# Editing a minibinder against a formylmethanofuran dehydrogenase subunit E domain

The surface this binder covers is a stretch of β-strands bordered by loops, where greasy valines and isoleucines lie among charged side chains. It belongs to the formylmethanofuran dehydrogenase subunit E domain-containing protein from Thermoprotei.

Target sequence: MSWGLTLDEAIRFHGHLGPWLVIGYRAGVLARSKLEPKDFHDIRCVVRVPNKIPYSCSVDGVQASTCCTLGKGSIVVEDCEDFEFIFINRVSKEVLRLKLRREVLDKLLSFKSIDEAVNYIEGLKDWELFELS

Starting binder, a largely helical chain of 85 residues: MRRRRKRRVFSLFRTGEPADGDEEFRRFALAYFAPIRREAYEVASEPGKSEEELFEELVERFSEPLDSFVRAYVRLFGEDDDDYY

Computed backbone of the complex, before any changes:
């Protein structure tokens, strides 16, 4: 990627590796793949997740992969009982809505270690991780 | 397939043609309200309520999502900004 952070850089920005950072990061990467923004100026998003750790860590992941940041006003964060990521390319007007699949959430809650949770996520295809619309 | 962009490209000189902001608003709203459509149908399908009761419940139940949408839209698109450098 010629813009945005790598996952390693996102981990350093966030402070540690966690499954919710990775989920947010992957949501942003998928959105860039589908919406094809020319650079960070073209993409905006809403992140709707529970406003508490660890779920809110996904906000950092989205910011890292997309450069949609609170400081630029290109990301809006909303408290929600679910996990939704809505992206728009402002030039093409293409929109992508991602929802974390319930099965994935339930599985993540069953793990006893961060490493197990991250390994599980890394084994999932995008369509196994997110419901797209 | 080639037709999906022509109408937008040649709208510059026509009065009443939708602006780019109209399509942006519409597409964003459709995505933003996607989960609400199902909830609204479920409320509207509840038996034993008059039309007035159903309308009042829909307004009460979904006024907050509408306010949230307006705030999000204004935050993300409220100014024509050329972004800061």
């Amino acid at each position: 990627m010629s813009w945005g952070l790598t996952l390693d850089e996102a981990i350093r920005f966030h402070g540690h590796l966690g499954p919710w950072l990775v989920i947010g990061y992957r949501a942003g990467v998928l959105a860039r793949s589908k919406l094809e923004p020319k650079d960070f100026h073209d993409i905006r998003c809403v992140v709707r997740v529970p406003n508490k750790i660890p779920y809110s860590c996904s906000v950092d992941g989205v910011q890292a992969s997309t450069c949609c940041t609170l400081g630029k006003g290109s990301i809006v964060v909303e408290d929600c009982e679910d996990f939704e990521f809505i992206f728009i390319n402002r030039v093409s007007k293409e929109v992508l809505r991602l929802k974390l699949r319930r099965e994935v959430l339930d599985k993540l809650l069953s793990f006893k270690s961060i490493d197990e949770a991250v390994n599980y996520i890394e084994g999932l295809k995008d369509w196994e991780l997110f419901e797209l619309s | 397939m080639r037709r999906r962009r022509k109408r937008r490209v040649f709208s510059l000189f026509r009065t009443g043609e939708p602006a780019d902001g109209d399509e942006e608003f519409r597409r964003f709203a459709l995505a933003y309200f996607a989960p609400i459509r199902r909830e609204a149908y479920e409320v509207a399908s509840e038996p034993g309520k008059s039309e007035e009761e159903l309308f009042e419940e829909l307004v009460e139940r979904f006024s907050e999502p509408l306010d949230s949408f307006v705030r999000a839209y204004v935050r993300l698109f409220g100014e024509d900004d050329d972004d800061y450098y």

On the target, the strands supply nonpolar residues such as Val46, Val76, Ile86, Ile88 and Val95, along with charged ones such as Arg44, Arg48, Glu78 and Glu94. The loops add Gly73, Ser74, Arg90 and Ser92.

Every structure and every effect on binding described here is computed rather than measured. Each variant is made from, and compared with, the best design so far, called the incumbent. The first incumbent is the starting binder, which the model cannot place on the target with confidence.

## 1. F77H

F77H puts a smaller, more polar ring in place of Phe77 in binder helix 4, whose contacts are unknown. When the edit is modeled, the complex is destabilized. The variant has no reliable placement either, so contacts cannot explain the loss.

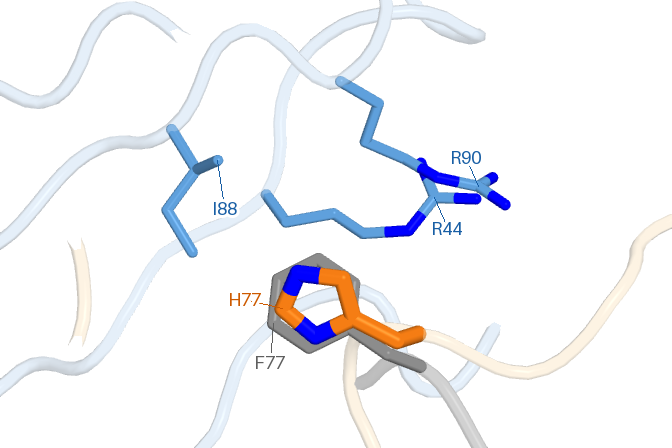
F77H near target Arg44, Ile88 and Arg90, with the old side chain gray, the new one orange and target residues blue. In every panel, a dashed line is a polar contact in that particular model; the text counts only contacts that most of the models share.

## 2. E23I, Y32F and R75Q

In binder helix 2, Glu23 becomes nonpolar and Tyr32 loses its hydroxyl, while in helix 4 Arg75 loses its charge. None has established partners. Per the model, the combination probably lowers affinity. The pose stays uncertain, and the cost cannot be assigned to any one edit.

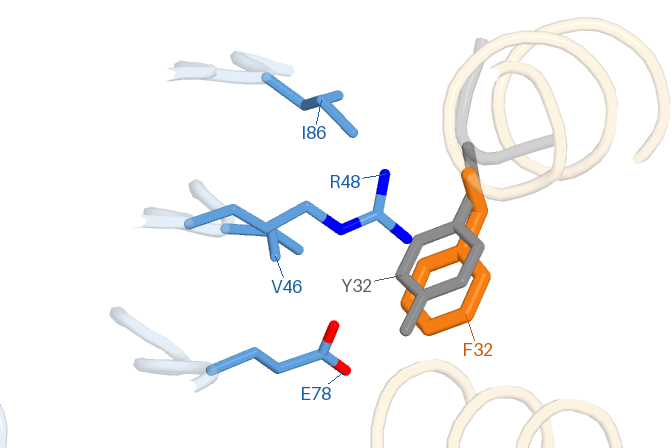
Y32F with target Val46, Arg48, Glu78 and Ile86.

## 3. E24R, A31M and L76F

This variant reverses the charge of Glu24 and enlarges Ala31, both in binder helix 2, and makes Leu76 in helix 4 aromatic. What they touched is unresolved. Here the edits lower predicted binding, and no dependable structure shows why.

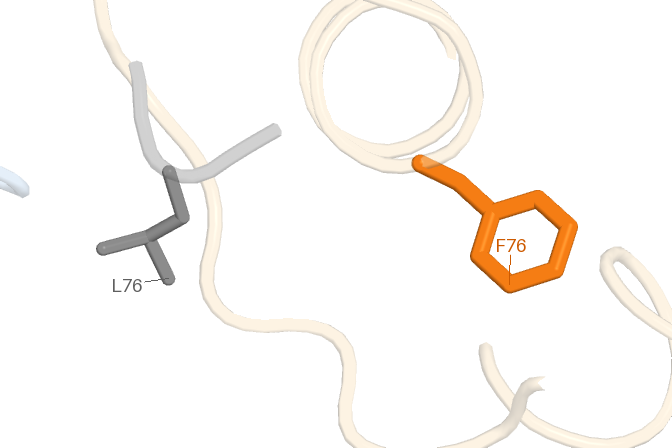
L76F, with the old binder laid onto the new pose and no target residue close enough to draw.

## 4. R38Q

R38Q neutralizes Arg38 in binder helix 3, which has no known partner. After the edit, the binder is predicted to bind much as before. Its position remains unsettled, and the edit is not kept.

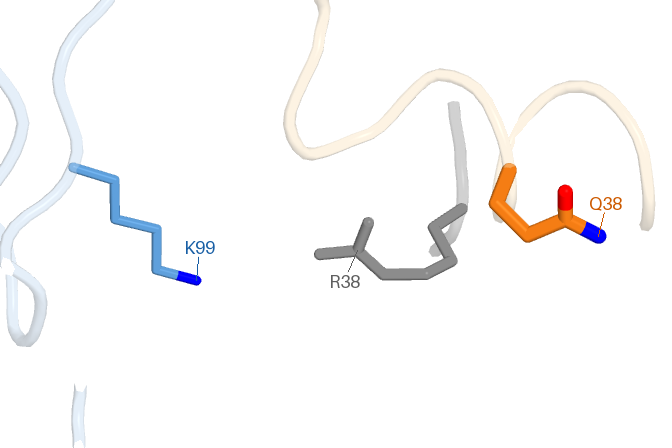
R38Q with target Lys99.

## 5. E24A

E24A trims binder Glu24, whose contacts are undefined, to a methyl group. When this is modeled, the complex is essentially unaffected. A tie between two poorly placed designs says little about what the glutamate could do in a formed interface.

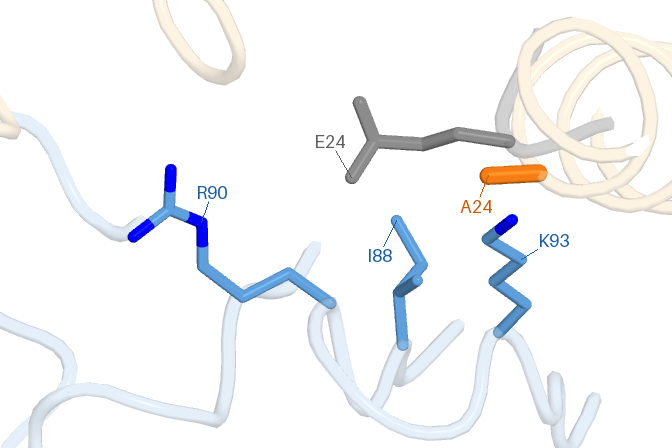
E24A with target Ile88, Arg90 and Lys93.

## 6. E24Y, A31L and D83G

Binder Glu24 and Ala31 gain bulk, and Asp83, in a loop, becomes a flexible glycine. Again there are no trustworthy contacts to start from. Per the model, these edits probably do not alter affinity. The binder still finds no clear site, and the starting design remains the incumbent.

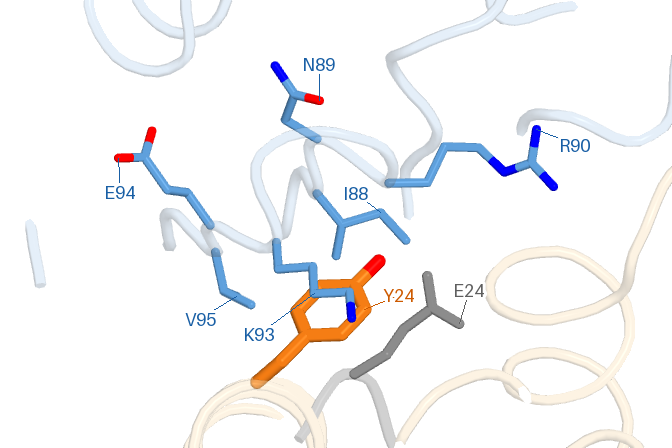
E24Y, with the old binder laid onto the new pose, near target Ile88, Arg90, Lys93 and Val95.

## 7. L76M

L76M exchanges the branched side chain of binder Leu76, its neighbors as yet unknown, for a more flexible one. Here the edit lowers predicted binding. With neither design convincingly docked, the cause stays open.

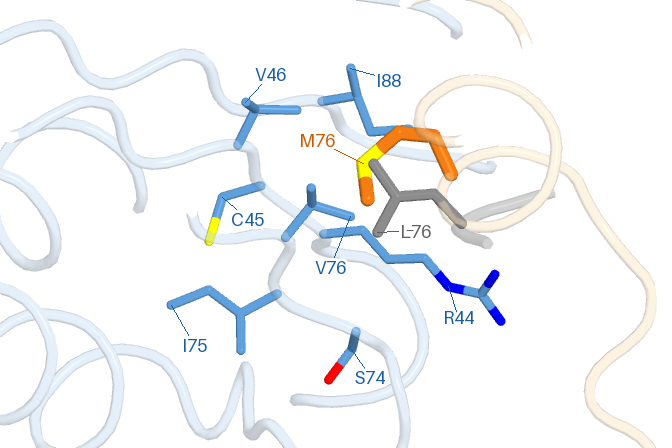
L76M among target residues including Arg44, Val46, Ser74 and Val76.

## 8. R75Q

R75Q alone replaces binder Arg75, which has no defined contacts, with a shorter, neutral amide. After the edit, the binder is predicted to bind tighter, and this variant becomes the incumbent.

The model now settles on a pose. Gln75 hydrogen-bonds to the backbone of target Gly73 and Ile75 and rests against Val76. An amide can both donate and accept hydrogen bonds, which plausibly suits this exposed backbone, and removing a positive charge near target Arg44 may also help. Variant 2 contained the same edit, so E23I, Y32F or the pair apparently cancels its benefit.

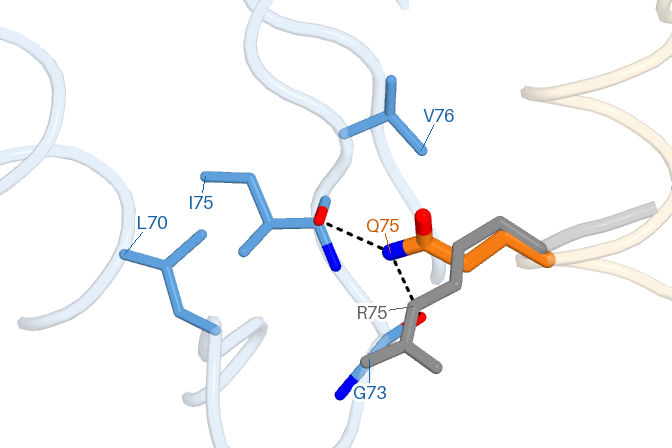
R75Q with target Leu70, Gly73, Ile75 and Val76.

## 9. L76M

L76M returns on the new incumbent. Binder Leu76 lies against target Arg44, Ser74, Ile75 and Val76, and its backbone hydrogen-bonds to Arg44. When the edit is modeled, the complex is destabilized, and the pose becomes uncertain. Methionine is also hydrophobic, so its poor showing in both backgrounds suggests that leucine's branched shape matters.

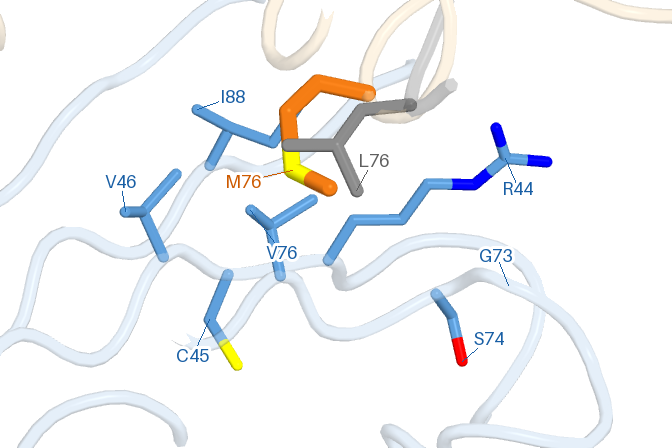
L76M among target residues including Arg44, Gly73, Ser74 and Val76.

## 10. A31V

A31V enlarges binder Ala31, which only grazes target Ile86, Val95 and Arg97. Per the model, the edit probably lowers affinity, and the binder loses its clear placement. Light contact need not mean spare room: valine may crowd the target strands, and its β-branched side chain is also less suited to a helix.

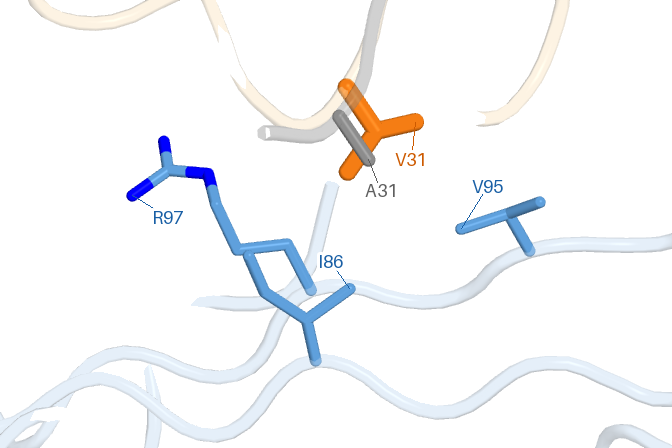
A31V with target Ile86, Val95 and Arg97.

## 11. Y32L

Y32L removes the ring and hydroxyl of binder Tyr32. That residue leans on target Arg48 and Glu78, hydrogen-bonding to Glu78 through its side chain and to Arg48 through its backbone. Here the edit sharply lowers predicted binding, and no reliable pose survives. The likely reason is that leucine offers neither a hydroxyl for the carboxylate nor a flat face for the arginine.

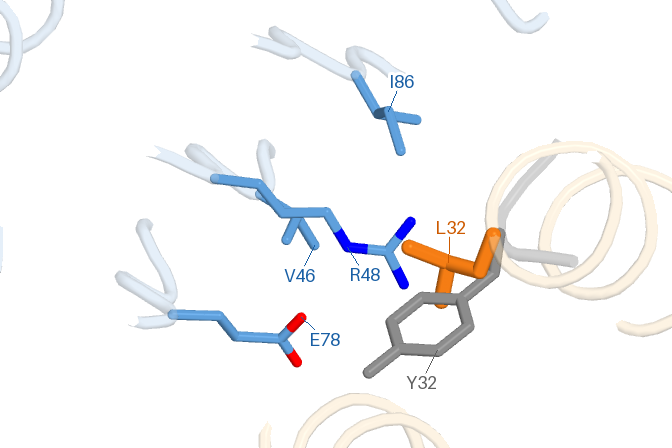
Y32L with target Val46, Arg48, Glu78 and Ile86.

## 12. Y32S, P35N and Q75M

Binder Tyr32, the partner of target Arg48 and Glu78, shrinks to serine. Pro35, a loop residue touching target Glu84, becomes asparagine, and Gln75, bonded to the target backbone, becomes methionine. After these edits, the binder is expected to bind more loosely, and its new contacts cannot be read. Serine probably cannot reach Glu78, and methionine cannot reproduce an amide's hydrogen bonds, but the individual effects are not separated.

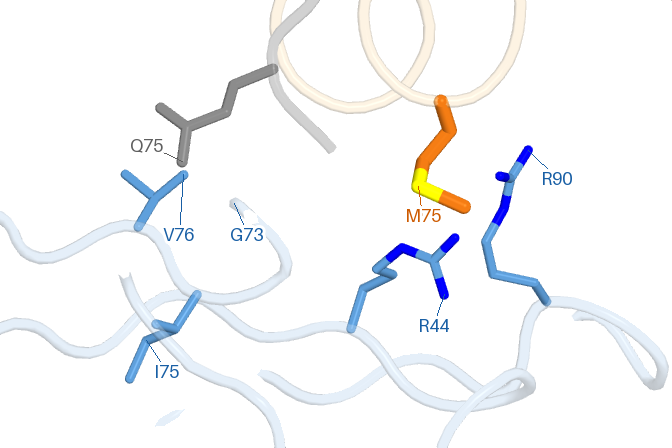
Q75M, with the variant laid onto the earlier pose, near target Arg44, Gly73, Ile75, Val76 and Arg90.

## 13. A31N

A31N puts a polar amide where binder Ala31 brushes target Ile86, Val95 and Arg97. When it is modeled, the complex is strongly destabilized and loses its defined arrangement. Like valine, asparagine is larger than alanine and less comfortable in a helix. Bringing a polar group up to nonpolar side chains may add a further penalty.

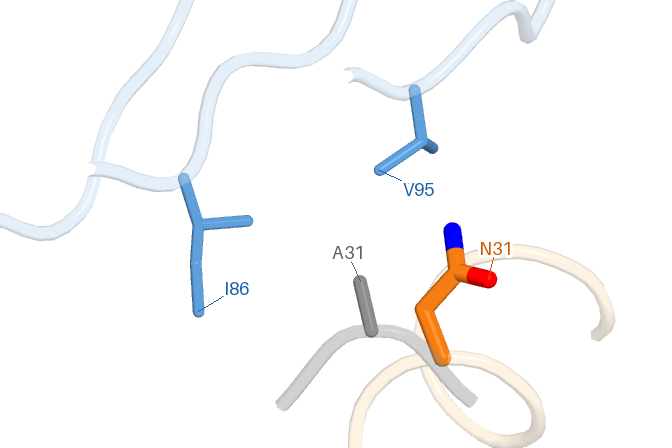
A31N, with the variant laid onto the earlier pose, near target Ile86 and Val95.

## 14. K6F

K6F replaces Lys6 in binder helix 1, which makes no consistent contact with the target, with an aromatic ring. Per the model, the edit probably boosts affinity by a large margin. It joins R75Q in the incumbent.

Phe6 has no lasting target contact either, although binder Arg27 now packs against target Val95. The effect may be indirect, perhaps through how the binder folds or sits, but the contacts do not explain its size.

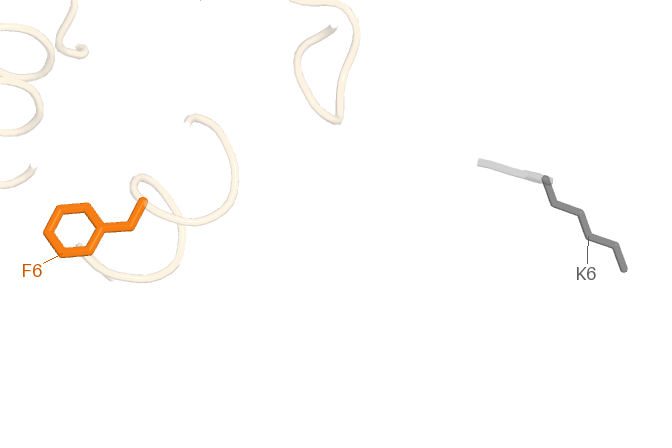
K6F, with the old binder laid onto the new pose and no target residue near enough to show.

## 15. E56D

E56D shortens Glu56 in binder helix 4, keeping the charge of a residue with no regular target partner. Here the edit keeps predicted binding about steady. Asp56 also stays out of the interface, which probably explains the tie, and the incumbent stands.

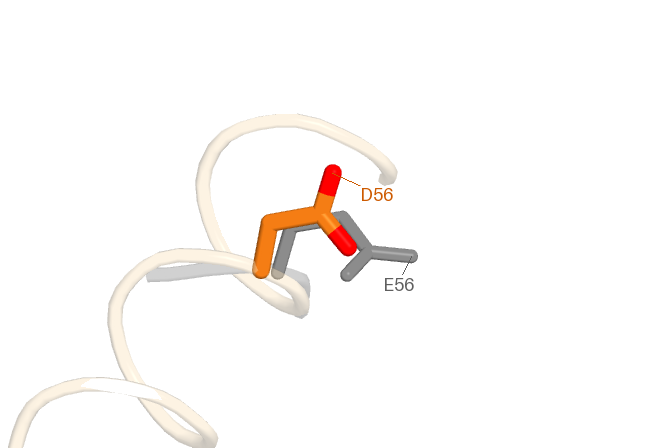
E56D, with no target residue close enough to draw.

## 16. A31W, P35N and Q75H

Binder Ala31, lightly touching target Arg48, Ile86, Val95 and Arg97, becomes tryptophan. Pro35, which skims target Arg48, Glu84 and Arg97, becomes asparagine. Gln75, bonded to the backbone of target Gly73 and Ile75, becomes histidine. After these edits, the binder is predicted to bind far more loosely, with no settled position. Tryptophan may overfill the alanine's site and histidine may miss the amide's bonding geometry, though no single edit can be blamed.

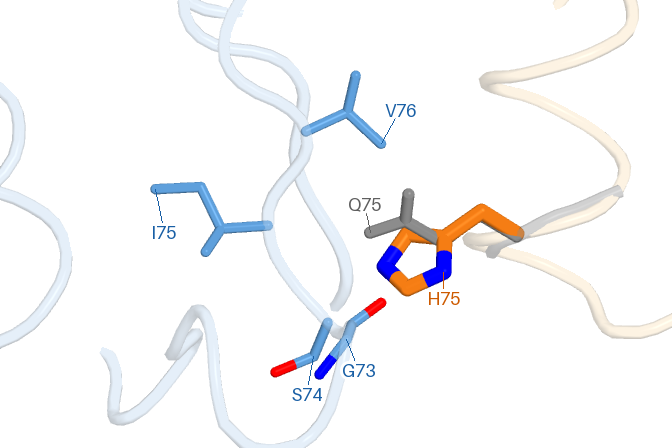
Q75H, with the variant laid onto the earlier pose, near target Gly73, Ser74, Ile75 and Val76.

## 17. R61K

R61K swaps one positive side chain for another in binder helix 4, where Arg61 has no persistent target contact. When it is modeled, the complex is largely unaffected. Lys61 gains no partner, consistent with a conservative change outside the interface, and the incumbent is unchanged.

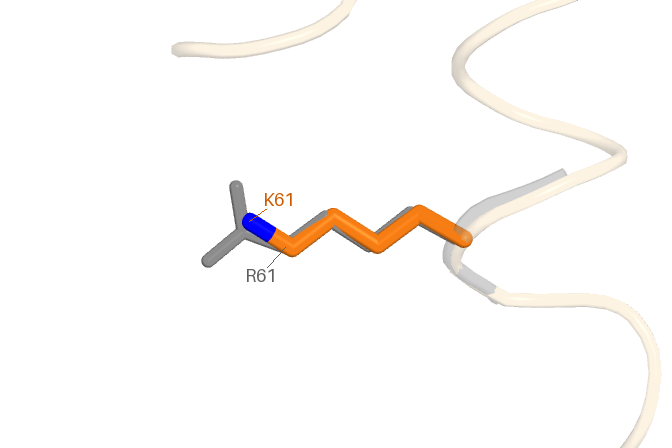
R61K, with no target residue near enough to show.

## 18. L76Q

L76Q makes binder Leu76 polar. The leucine nestles against target Arg44, Ser74 and Val76, with its backbone hydrogen-bonded to Arg44. Per the model, the edit probably lowers affinity a great deal, and the pose is no longer dependable. Methionine changed the shape at this site, whereas glutamine also gives up nonpolar character, so the site seems to need both.

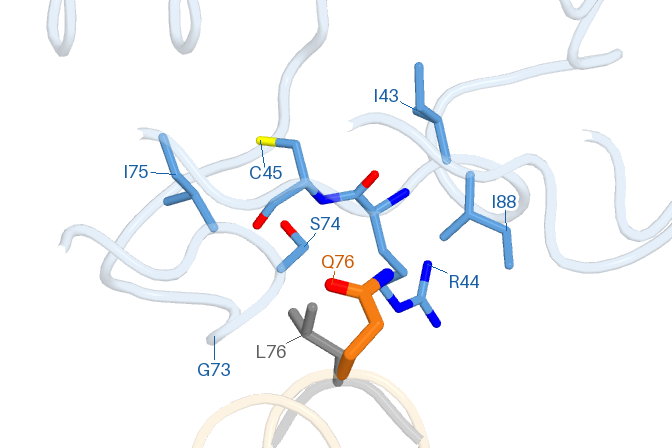
L76Q, with the variant laid onto the earlier pose, near target Arg44, Gly73, Ser74, Ile75 and Ile88.

## 19. R5I, E17R and R61K

Binder Arg5 in helix 1 becomes isoleucine, Glu17 in a loop reverses its charge, and Arg61 again becomes lysine. None engages the target consistently. Here the edits raise predicted binding, and all are carried forward.

The new side chains form no steady contacts either. Elsewhere, binder Arg27 stops packing against target Lys93, and binder Asp81 loses a salt bridge to target Arg90, so contacts do not account for the gain. R61K was neutral alone, which points toward R5I, E17R or some joint effect.

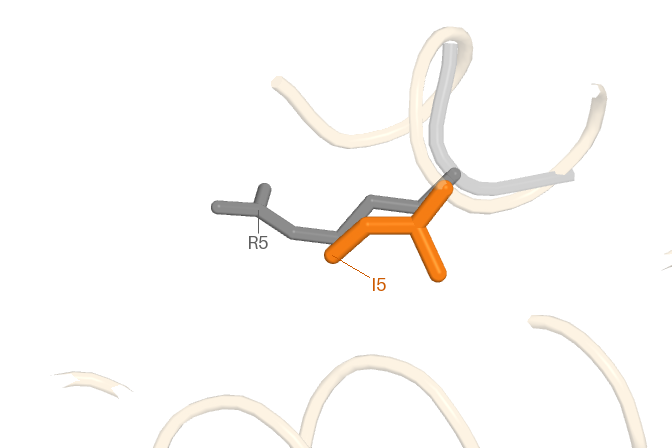
R5I, with no target residue close enough to draw.

## The resulting design

The best design is variant 19, which carries R5I, K6F, E17R, R61K and R75Q. It has a confidently modeled interface and is predicted to bind far better than the start.

Its sequence: MRRRIFRRVFSLFRTGRPADGDEEFRRFALAYFAPIRREAYEVASEPGKSEEELFEELVEKFSEPLDSFVRAYVQLFGEDDDDYY

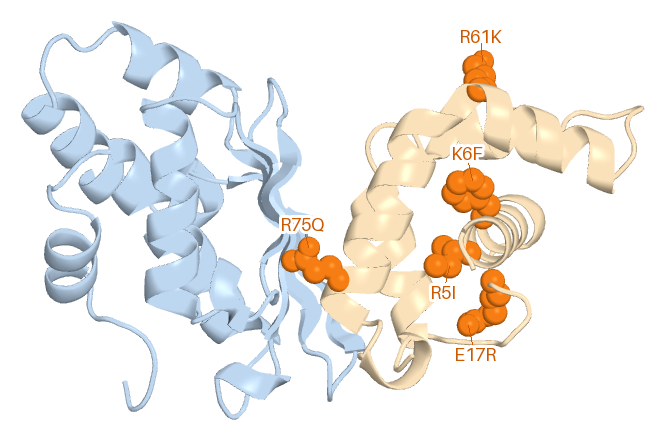
The whole final complex, with the target pale blue, the binder pale orange and side chains that differ from the start as orange spheres.

## What this target wants

The predictions favor a binder that sets helices 2 and 4 against the target's strands and neighboring loops. On helix 4, they favor glutamine at position 75, hydrogen-bonding to the backbone of target Gly73 and Ile75, and leucine at 76, fitted against target Arg44, Ser74 and Val76. On helix 2, they favor a small alanine at 31 and tyrosine at 32, which lies against target Val46 and Arg48 and hydrogen-bonds to Glu78.

Other modeled contacts complete the interface, though no variant tests them in a well-defined pose. Among nonpolar residues, binder Phe28 covers target Val46 and Ile86, binder Phe77 meets target Ile88 and Arg90, and binder Ala34 and Ala72 touch target Arg97 and Val76, respectively. Binder Glu24 and Glu79 form salt bridges with target Arg90, while binder Arg27 pairs with target Glu94 and bonds to the backbone of Lys93.

Once the binder is seated, the predictions argue against larger or polar side chains at 31, loss of the tyrosine at 32, and methionine or glutamine at 76. They also disfavor arginine at 75. Positions outside the interface, notably position 6, offer room for predicted gains, while the core is best left with its amide on the target backbone, its leucine alongside and its tyrosine reaching the carboxylate.